# Changing a minibinder against the phage-derived Gp49-like protein DUF891

The binder covers a patch of helix, strand and loop where aromatic side chains lie among charged residues and exposed backbone. This surface belongs to the phage-derived Gp49-like protein DUF891 from Sphingobacteriaceae.

Target sequence: MNFSLNKVVRLSGNEASVYAVTLEGQPTSVFDDFLAEYQEDYHDEVKDIVTRLRVIGHKTGAREQYFKPYEGKYGDLVCALYDDPDKKLRLYCVRFGGDCVILGGGGPKSKSIRAWQEDDNLREQAERMITVAKKIHARFKEGDLKWDAGFKDMIGNLTFLEEDDE

Starting minibinder, 86 residues: MRIELSARDPDDLADEIDRAVDDFIRRNGLGRLSASQLRDFFYSLASRAQRVFAAGDGFSADDVRRLSRYIFDNYERYDDERRRRR

In silico complex, binder last:
């Protein structure tokens, strides 16, 4: 999976930076596609999500209570932005303390209790973000990515290609 | 983190890293640390090491790579042990 991370300037502020994942060959980020897909049928939830992200970037930082750990076996790498328990959307993210959030995609939760654990879309969105988190971690581990002095911005190559090291 | 990294060569910096990690784990207790607290400490430690690399003349590109791997190997080891205690 090839992707890049792009700073979302309007959501980034003094309290946190916000990035989005853009898949290779796509004109818009996964987060932009999520907003566009659900804007009409889930208007109030999309509005709430964007409002929370503005608060994260500009007012509070990425407070732990805004997020729910991923419910699968990968819970420490990925989290869901969880604004209101009666809302029907979920947005998967990677969070680095209170200082940085990396936005993926998401979607509606299934109406069936059994189906929410087996929902193919939500699993795919979560698995994508697990892959993103692992690749970011590896690039930090190799010394090719680092935080700036304020821990708000990643410094280095933010384009991630499937590697065939020679 | 209050521990400053100031070493001018890779072996001394590795010793400083070891002391910072040991102090952090001892002070907080591995069983009391959350995944986020552990991650944030190690990413901060790596960032501080990067500043030493940038300021010093005594580190090759290979030194930087090896020390970054060392820091993150420690993170992974403690995170695995933390998970086993839960």
């Amino acid at each position: 999976m090839n992707f890049s991370l792009n700073k979302v300037v309007r959501l980034s502020g003094n309290e946190a930076s916000v990035y989005a994942v853009t898949l290779e060959g796509q004109p818009t980020s996964v987060f932009d596609d999520f907003l566009a897909e659900y804007q009409e049928d889930y208007h109030d939830e999309v509005k709430d999500i964007v409002t929370r992200l503005r608060v994260i970037g500009h007012k509070t930082g990425a407070r732990e209570q805004y997020f729910k750990p991923y419910e699968g076996k990968y819970g420490d790498l990925v989290c869901a932005l969880y604004d209101d328990p009666d809302k029907k959307l979920r947005l998967y993210c990677v969070r680095f303390g209170g200082d940085c959030v990396i936005l993926g995609g998401g979607g509606p939760k299934s109406k069936s209790i059994r189906a929410w654990q087996e929902d193919d879309n939500l699993r795919e969105q979560a698995e994508r973000m697990i892959t993103v988190a692992k690749k970011i971690h590896a690039r930090f581990k190799e010394g090719d990515l680092k935080w700036d002095a304020g821990f708000k911005d990643m410094i280095g190559n933010l384009t991630f290609l499937e590697e065939d090291d020679e | 983190m209050r521990i400053e990294l100031s070493a001018r060569d890779p072996d001394d910096l590795a010793d400083e890293i070891d002391r910072a990690v040991d102090d952090f784990i001892r002070r907080n207790g591995l069983g009391r640390l959350s995944a986020s607290q552990l991650r944030d400490f190690f990413y901060s430690l790596a960032s501080r090491a990067q500043r030493v690399f940038a300021a010093g003349d005594g580190f090759s590109a290979d030194d930087v790579r090896r020390l970054s791997r060392y820091i993150f190997d420690n993170y992974e080891r403690y995170d695995d042990e933390r998970r086993r205690r839960r």

Binder helix 2 lies across the target's Asp76, Arg95 to Gly97, His137, Phe140, Lys146 and Phe151. Helix 3 runs along the target helix bearing His137, Phe140 and Lys141, and also reaches target Asp76.

All structures, and all verdicts on whether binding rises, falls or holds, are computed rather than measured. Each mutant is made from the best design so far, called the parent.

## A35V + R39W

In binder helix 2, Ala35 rests against target Asp76, and Arg39 hydrogen-bonds to the backbone of target Asp76 and Arg95. A35V + R39W yields a binder predicted to grip the target less firmly than the parent. No reliable pose emerges. Tryptophan may be unable to replace those hydrogen bonds, though either change could be responsible.

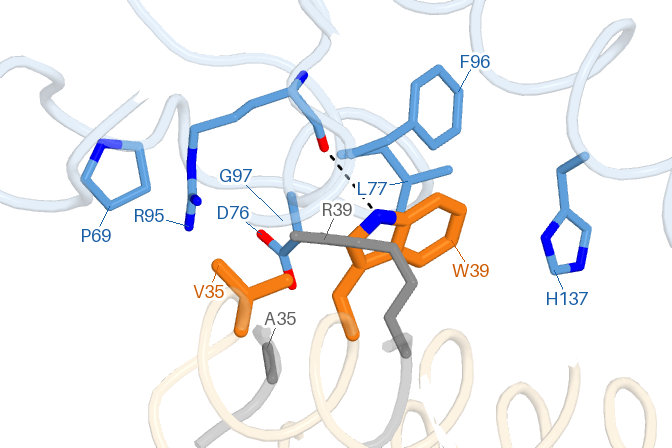
R39W and A35V near target Asp76, Leu77, Arg95 and Phe96, with old side chains gray, new ones orange and target residues blue. In every panel, a dashed line is a polar contact in that particular model; the discussion ignores those that don't recur across predictions.

## D40Y + Y75N

Binder Asp40, in helix 2, hydrogen-bonds to the backbone of target Gly97, while Tyr75, in helix 3, leans on target His137. Relative to the parent, D40Y + Y75N seems to strongly disfavor complex formation in the prediction. The mutant cannot be placed with confidence. Added bulk at 40 and a lost ring at 75 are both plausible causes.

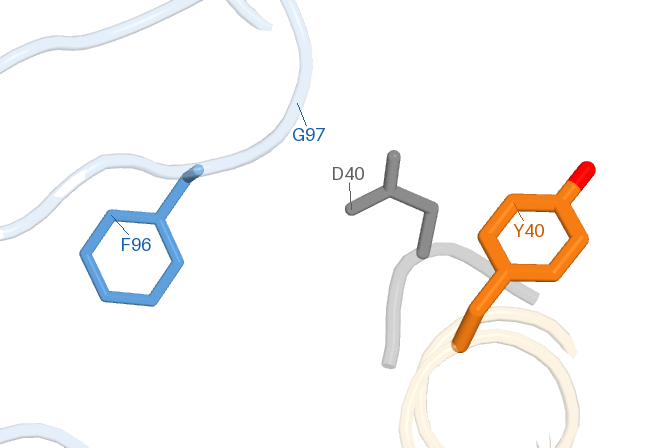
D40Y, overlaid on the parent's pose, near target Phe96 and Gly97.

## S44Y

Ser44, in binder helix 2, only grazes target Phe151. In mutant S44Y, predicted binding is enhanced, and this becomes the parent. The tyrosine finds no steady partner, but binder Ser47 now packs against target Trp147, and binder Glu76 against target Lys141. The benefit may be indirect, through a shift in how the helices sit.

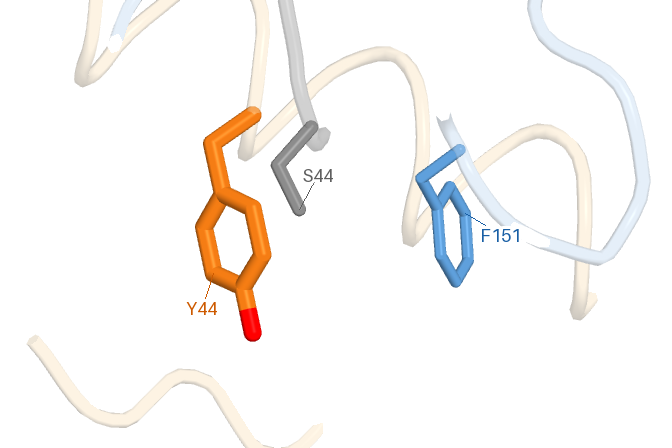
S44Y beside target Phe151.

## Y43E

Tyr43, in binder helix 2, nestles against target Phe96 and Phe140 and hydrogen-bonds to His137. Once Y43E is made, the modelled interaction is severely undermined, leaving no trustworthy pose. Glutamate probably fails because it removes a ring from between aromatic neighbors and substitutes a charge that is costly to bury.

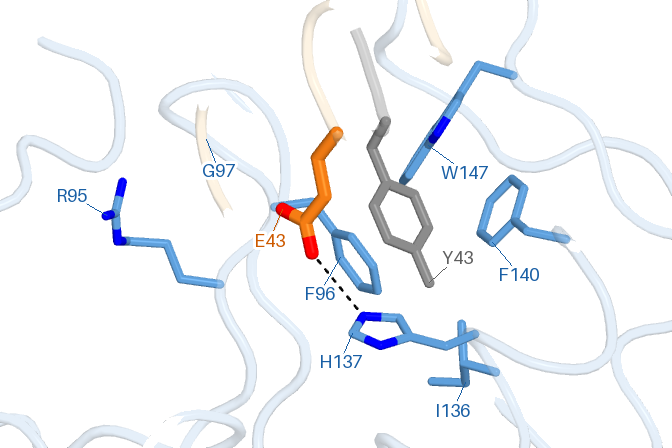
Y43E among target Phe96, His137, Phe140 and Trp147.

## Y75Q

Binder Tyr75 lies against target His137. Y75Q yields a binder expected to grip far less firmly than the parent, and its placement is uncertain. With this parent's neighboring residues, a flexible amide apparently cannot replace the broad surface that tyrosine offers the histidine.

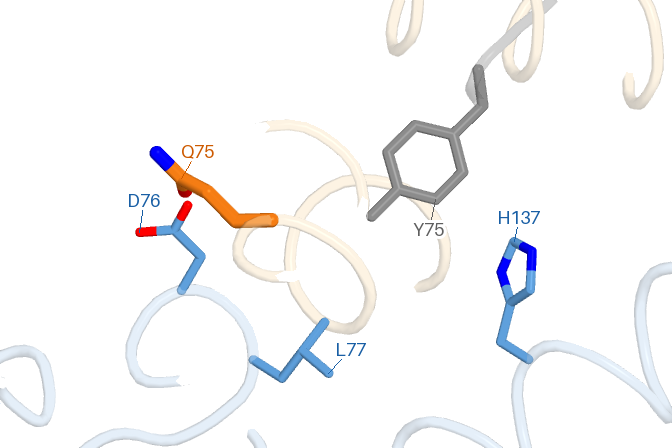
Y75Q, overlaid on the parent's pose, near target Asp76, Leu77 and His137.

## A35Y + S36E + Q37R + Q50W

Along binder helix 2, Ala35 touches target Asp76, Ser36 brushes target Glu64 and Arg95, and Gln37 has no steady partner. Binder Gln50 meets target Lys146 and hydrogen-bonds to the Trp147 backbone. Relative to the parent, these changes are predicted to strongly disfavor complex formation. Without a dependable pose, crowding by the new rings and repulsion between binder Glu36 and target Glu64 remain guesses.

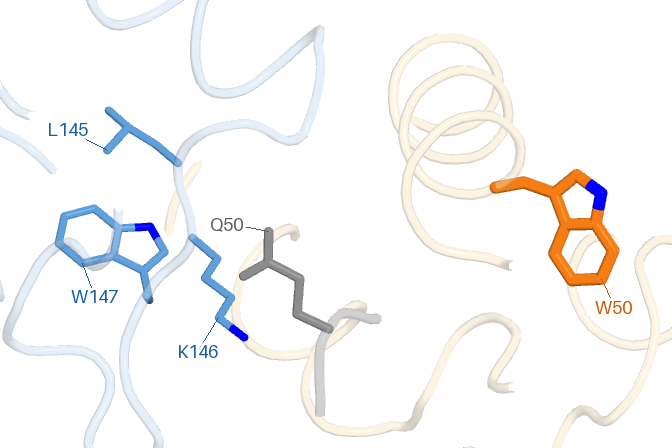
Q50W, overlaid on the parent's pose, near target Leu145, Lys146 and Trp147.

## A35Y + S47L

Binder Ala35 contacts target Asp76, and binder Ser47 sits against target Trp147 and Phe151. In mutant A35Y + S47L, computed binding is diminished. Tyr35 reaches target Asp76 and Leu77, but Leu47 only skims target Trp147 and Asp148. Binder Ser68 gains a hydrogen bond to the target's Phe140 backbone, while binder Arg39 loses its bond to target Asp76. The larger side chains may seat helix 2 less well.

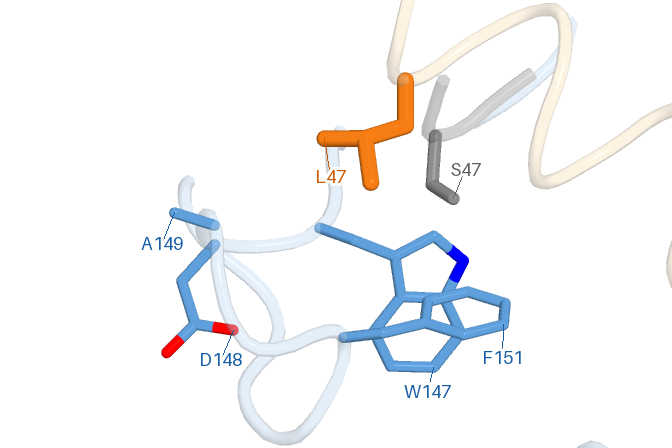
S47L near target Trp147, Asp148 and Phe151.

## S68N + E76D

In binder helix 3, Ser68 lightly touches target Phe140, Lys141 and Gly143. Binder Glu76 hydrogen-bonds to target His137 and forms a salt bridge with Lys141. Once S68N + E76D is made, the predicted interaction is greatly strengthened, and both changes carry forward.

Asn68 hydrogen-bonds to the backbone of target Phe140 and Lys141, and the binder's new Asp76 keeps both of glutamate's polar contacts. Helix 2 gains packing against target Phe96 but loses some contacts with target Asp76 and Trp147. Asparagine's longer reach is an attractive explanation, although neither change is tested alone.

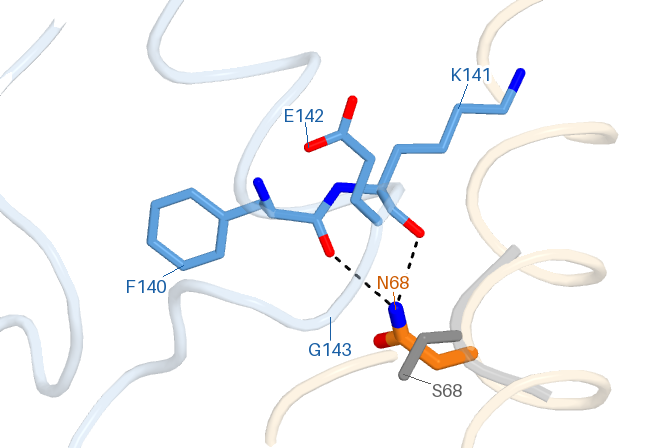
S68N beside target Phe140 to Gly143.

## R65K + Y75Q

In binder helix 3, Arg65 has no steady partner and Tyr75 still rests on target His137. R65K + Y75Q yields a binder predicted to hold the target much less firmly than the parent, with no reliable pose. Losing the ring is the likelier cause, given the earlier result for Y75Q alone.

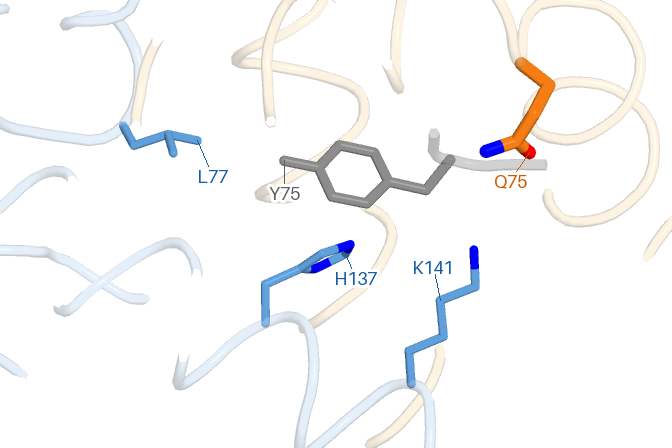
Y75Q, overlaid on the parent's pose, near target Leu77, His137 and Lys141.

## A35V + F72L + Y75F + R82K

Binder Ala35 touches target Asp76, with which binder Arg82 forms a salt bridge. In helix 3, Phe72 covers target His137, Phe140 and Lys141, and binder Tyr75 adjoins the same histidine. Relative to the parent, the changes seem to strongly disfavor the modelled complex. Val35, Leu72 and Phe75 keep their partners, but Lys82 loses the salt bridge. That loss and leucine's smaller surface may both contribute.

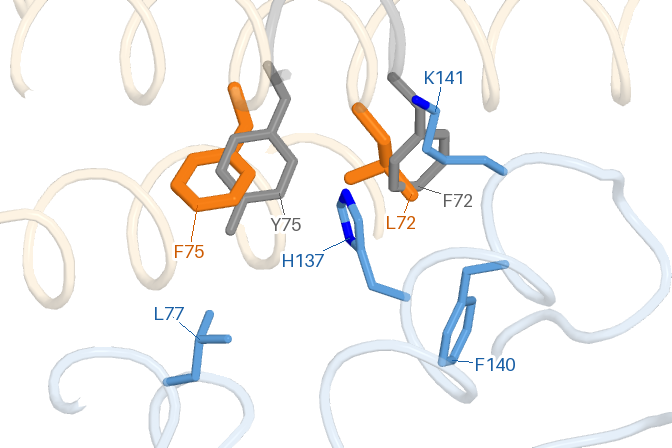
F72L and Y75F near target Leu77, His137, Phe140 and Lys141.

## R39N + S47R

Binder Arg39 hydrogen-bonds to the target's Arg95 backbone and lies against Phe96, while binder Ser47 touches target Phe151. In mutant R39N + S47R, predicted binding is enhanced, giving a new parent.

Asn39 bonds to the backbone of target Arg95 and Gly97, although binder Asp40 loses its own bond to that glycine. Arg47 lies along target Trp147 and Phe151 and forms a salt bridge with Asp99. The pair probably helps by removing positive charge near target Arg95 and adding it beside an acid.

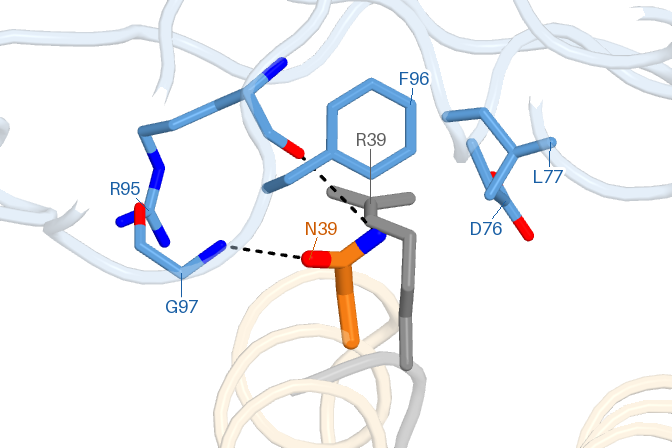
R39N near target Asp76, Arg95, Phe96 and Gly97.

## N39A + N68S + R69M + R82L

Binder Asn39 and Asn68 both hydrogen-bond to target backbone. Binder Arg69 grazes target Lys141 and Glu142, and binder Arg82 pairs with target Asp76. Once these changes are made, the computed interaction is badly undermined, and no convincing pose remains. Removing several polar anchors at once is the likely cause, with their individual shares unknown.

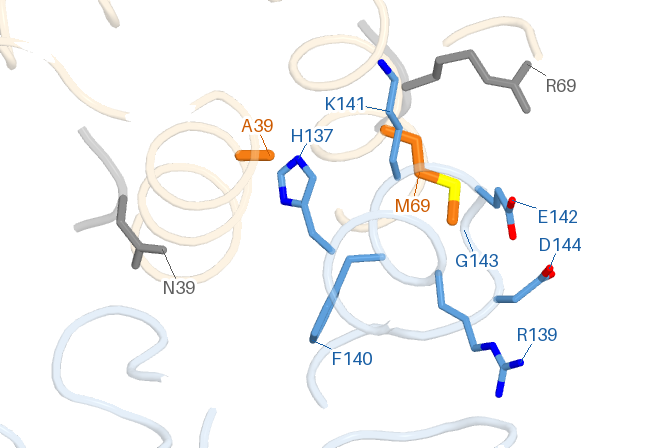
R69M and N39A, overlaid on the parent's pose, with target His137 and Arg139 to Asp144.

## Y70R

Tyr70, in binder helix 3, makes no steady contact with the target. Y70R yields a binder predicted to grip more firmly than the parent, which it replaces. Arg70 has no steady partner on the target either, so the contacts do not explain the gain.

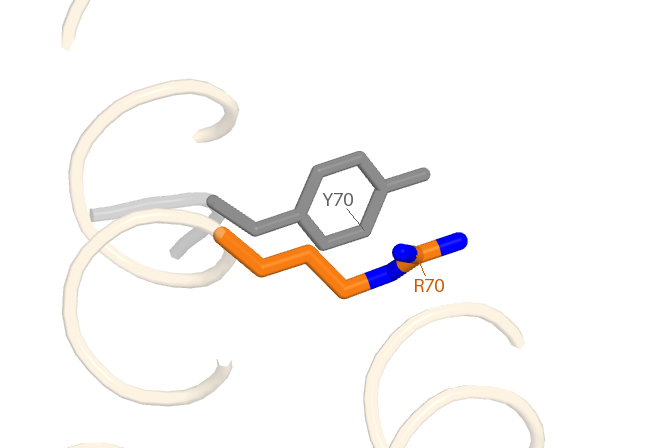
Y70R, with no target residue close enough to be drawn.

## S34N + Q37E + R69L + F72L

Binder Ser34, in a loop, and Gln37 both brush target Glu64. Binder Arg69 lies against target Lys141 despite their like charges, and binder Phe72 covers target His137, Phe140 and Lys141. Relative to the parent, this set is predicted to strongly disfavor complex formation. The pose is unresolved, but a lost ring at 72 or an added acid near target Glu64 could be to blame.

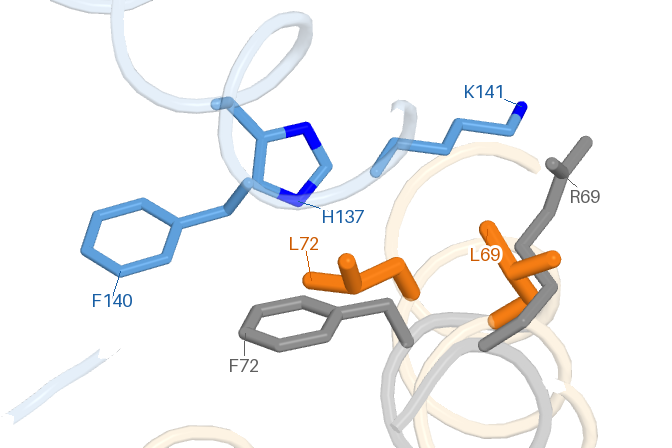
F72L and R69L near target His137, Phe140 and Lys141.

## L38F + F72Y + D73E + Y75Q

Leu38, in binder helix 2, has no steady target contact. Binder Phe72 and Tyr75 share target His137, and binder Asp73 forms a salt bridge with target Lys141. In this mutant, predicted binding is enhanced, and all four changes carry forward.

Tyr72 and Gln75 keep the old packing partners, Glu73 only grazes target Lys141, and Phe38 finds no steady partner. Binder Tyr43 shifts its hydrogen bond from target His137 to Asp99, and binder Asn39 switches to the backbone of target Asp76. Y75Q, previously seen only in large losses, is tolerated here. Its effect probably depends on its surroundings, perhaps including Tyr72, but no single change can take the credit.

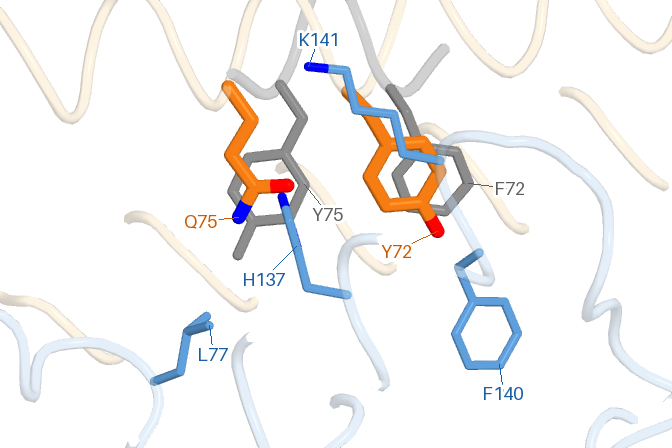
F72Y and Y75Q near target Leu77, His137, Phe140 and Lys141.

## Y72I

Binder Tyr72 spans target His137, Phe140 and Lys141. Once Y72I is made, the modelled interaction is undermined. Isoleucine touches the same residues, but binder Asn68 loses its bond to the target's Phe140 backbone, and binder Arg65 loses a salt bridge with target Asp144. A flat ring may position helix 3 for these neighboring contacts better than a branched side chain does.

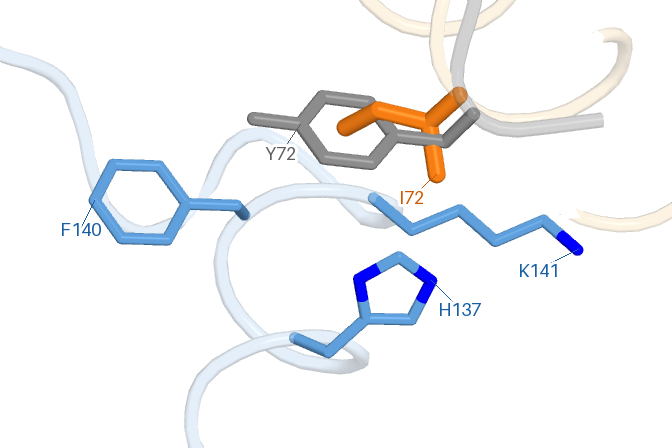
Y72I against target His137, Phe140 and Lys141.

## N39Y + D40T + Q50N + D76Q

Binder Asn39 and Gln50 hydrogen-bond to the backbone of target Asp76 and Trp147, respectively. The binder's Asp40 and Asp76 form salt bridges with target Arg95 and Lys141, in that order. Changing all four yields a binder expected to grip far less firmly than the parent. No reliable pose is found. Neutralizing both acids probably costs their salt bridges, and the shorter Asn50 may not reach the target backbone.

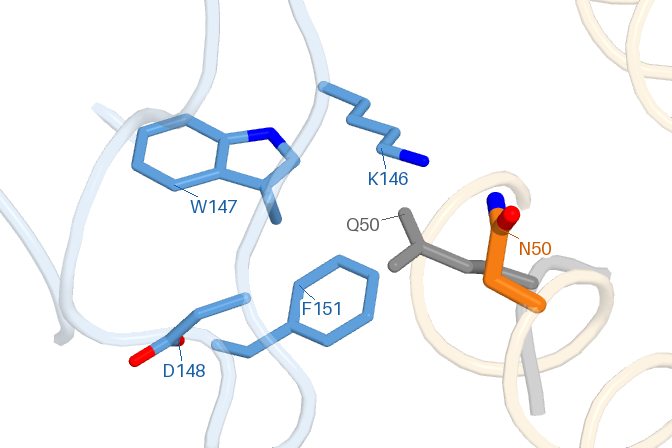
Q50N near target Lys146, Trp147, Asp148 and Phe151.

## What this target wants from a binder

The best design carries L38F + R39N + S44Y + S47R + S68N + Y70R + F72Y + D73E + Y75Q + E76D. It is predicted to bind far better than the starting design, and its interface is modelled with confidence.

Final sequence: MRIELSARDPDDLADEIDRAVDDFIRRNGLGRLSASQFNDFFYYLARRAQRVFAAGDGFSADDVRRLNRRIYENQDRYDDERRRRR

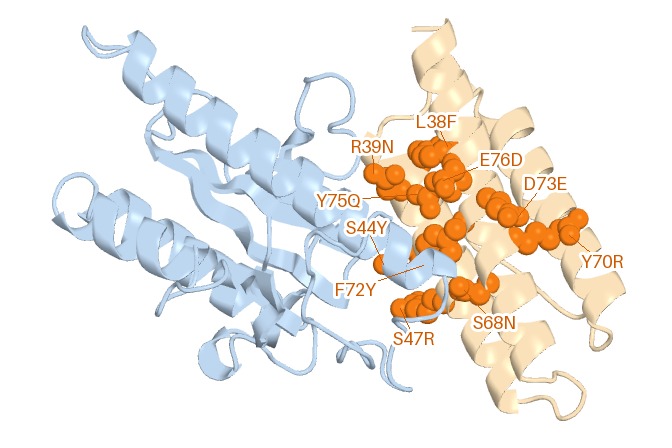
The whole final complex, with the target pale blue, the binder pale orange and side chains that differ from the start as orange spheres.

The predictions favor aromatic rings at binder positions 43 and 72, the first against target Phe96 and Trp147, the second against target His137, Phe140 and Lys141. Single changes support both. They also support binder Tyr44, which ends up against target Gly97 and bonded to the Gly98 backbone, and binder Arg70, whose benefit is unexplained.

Around the rings, the favored designs use amides at 39, 50 and 68 to hydrogen-bond to target backbone. They also match charges: binder Arg47 with target Asp99, binder Arg82 with target Asp76, and binder acids at 40 and 76 with target Arg95 and Lys141. These preferences come from combined changes and are less certain.

The predictions argue against an acid at 43, an aliphatic side chain at 72, and removing several polar anchors together. Larger residues at 35 appear only in losing mutants, though never alone. At 75, a ring is favored in the earlier parents, and glutamine succeeds only alongside other changes, so judge that position together with its neighbors.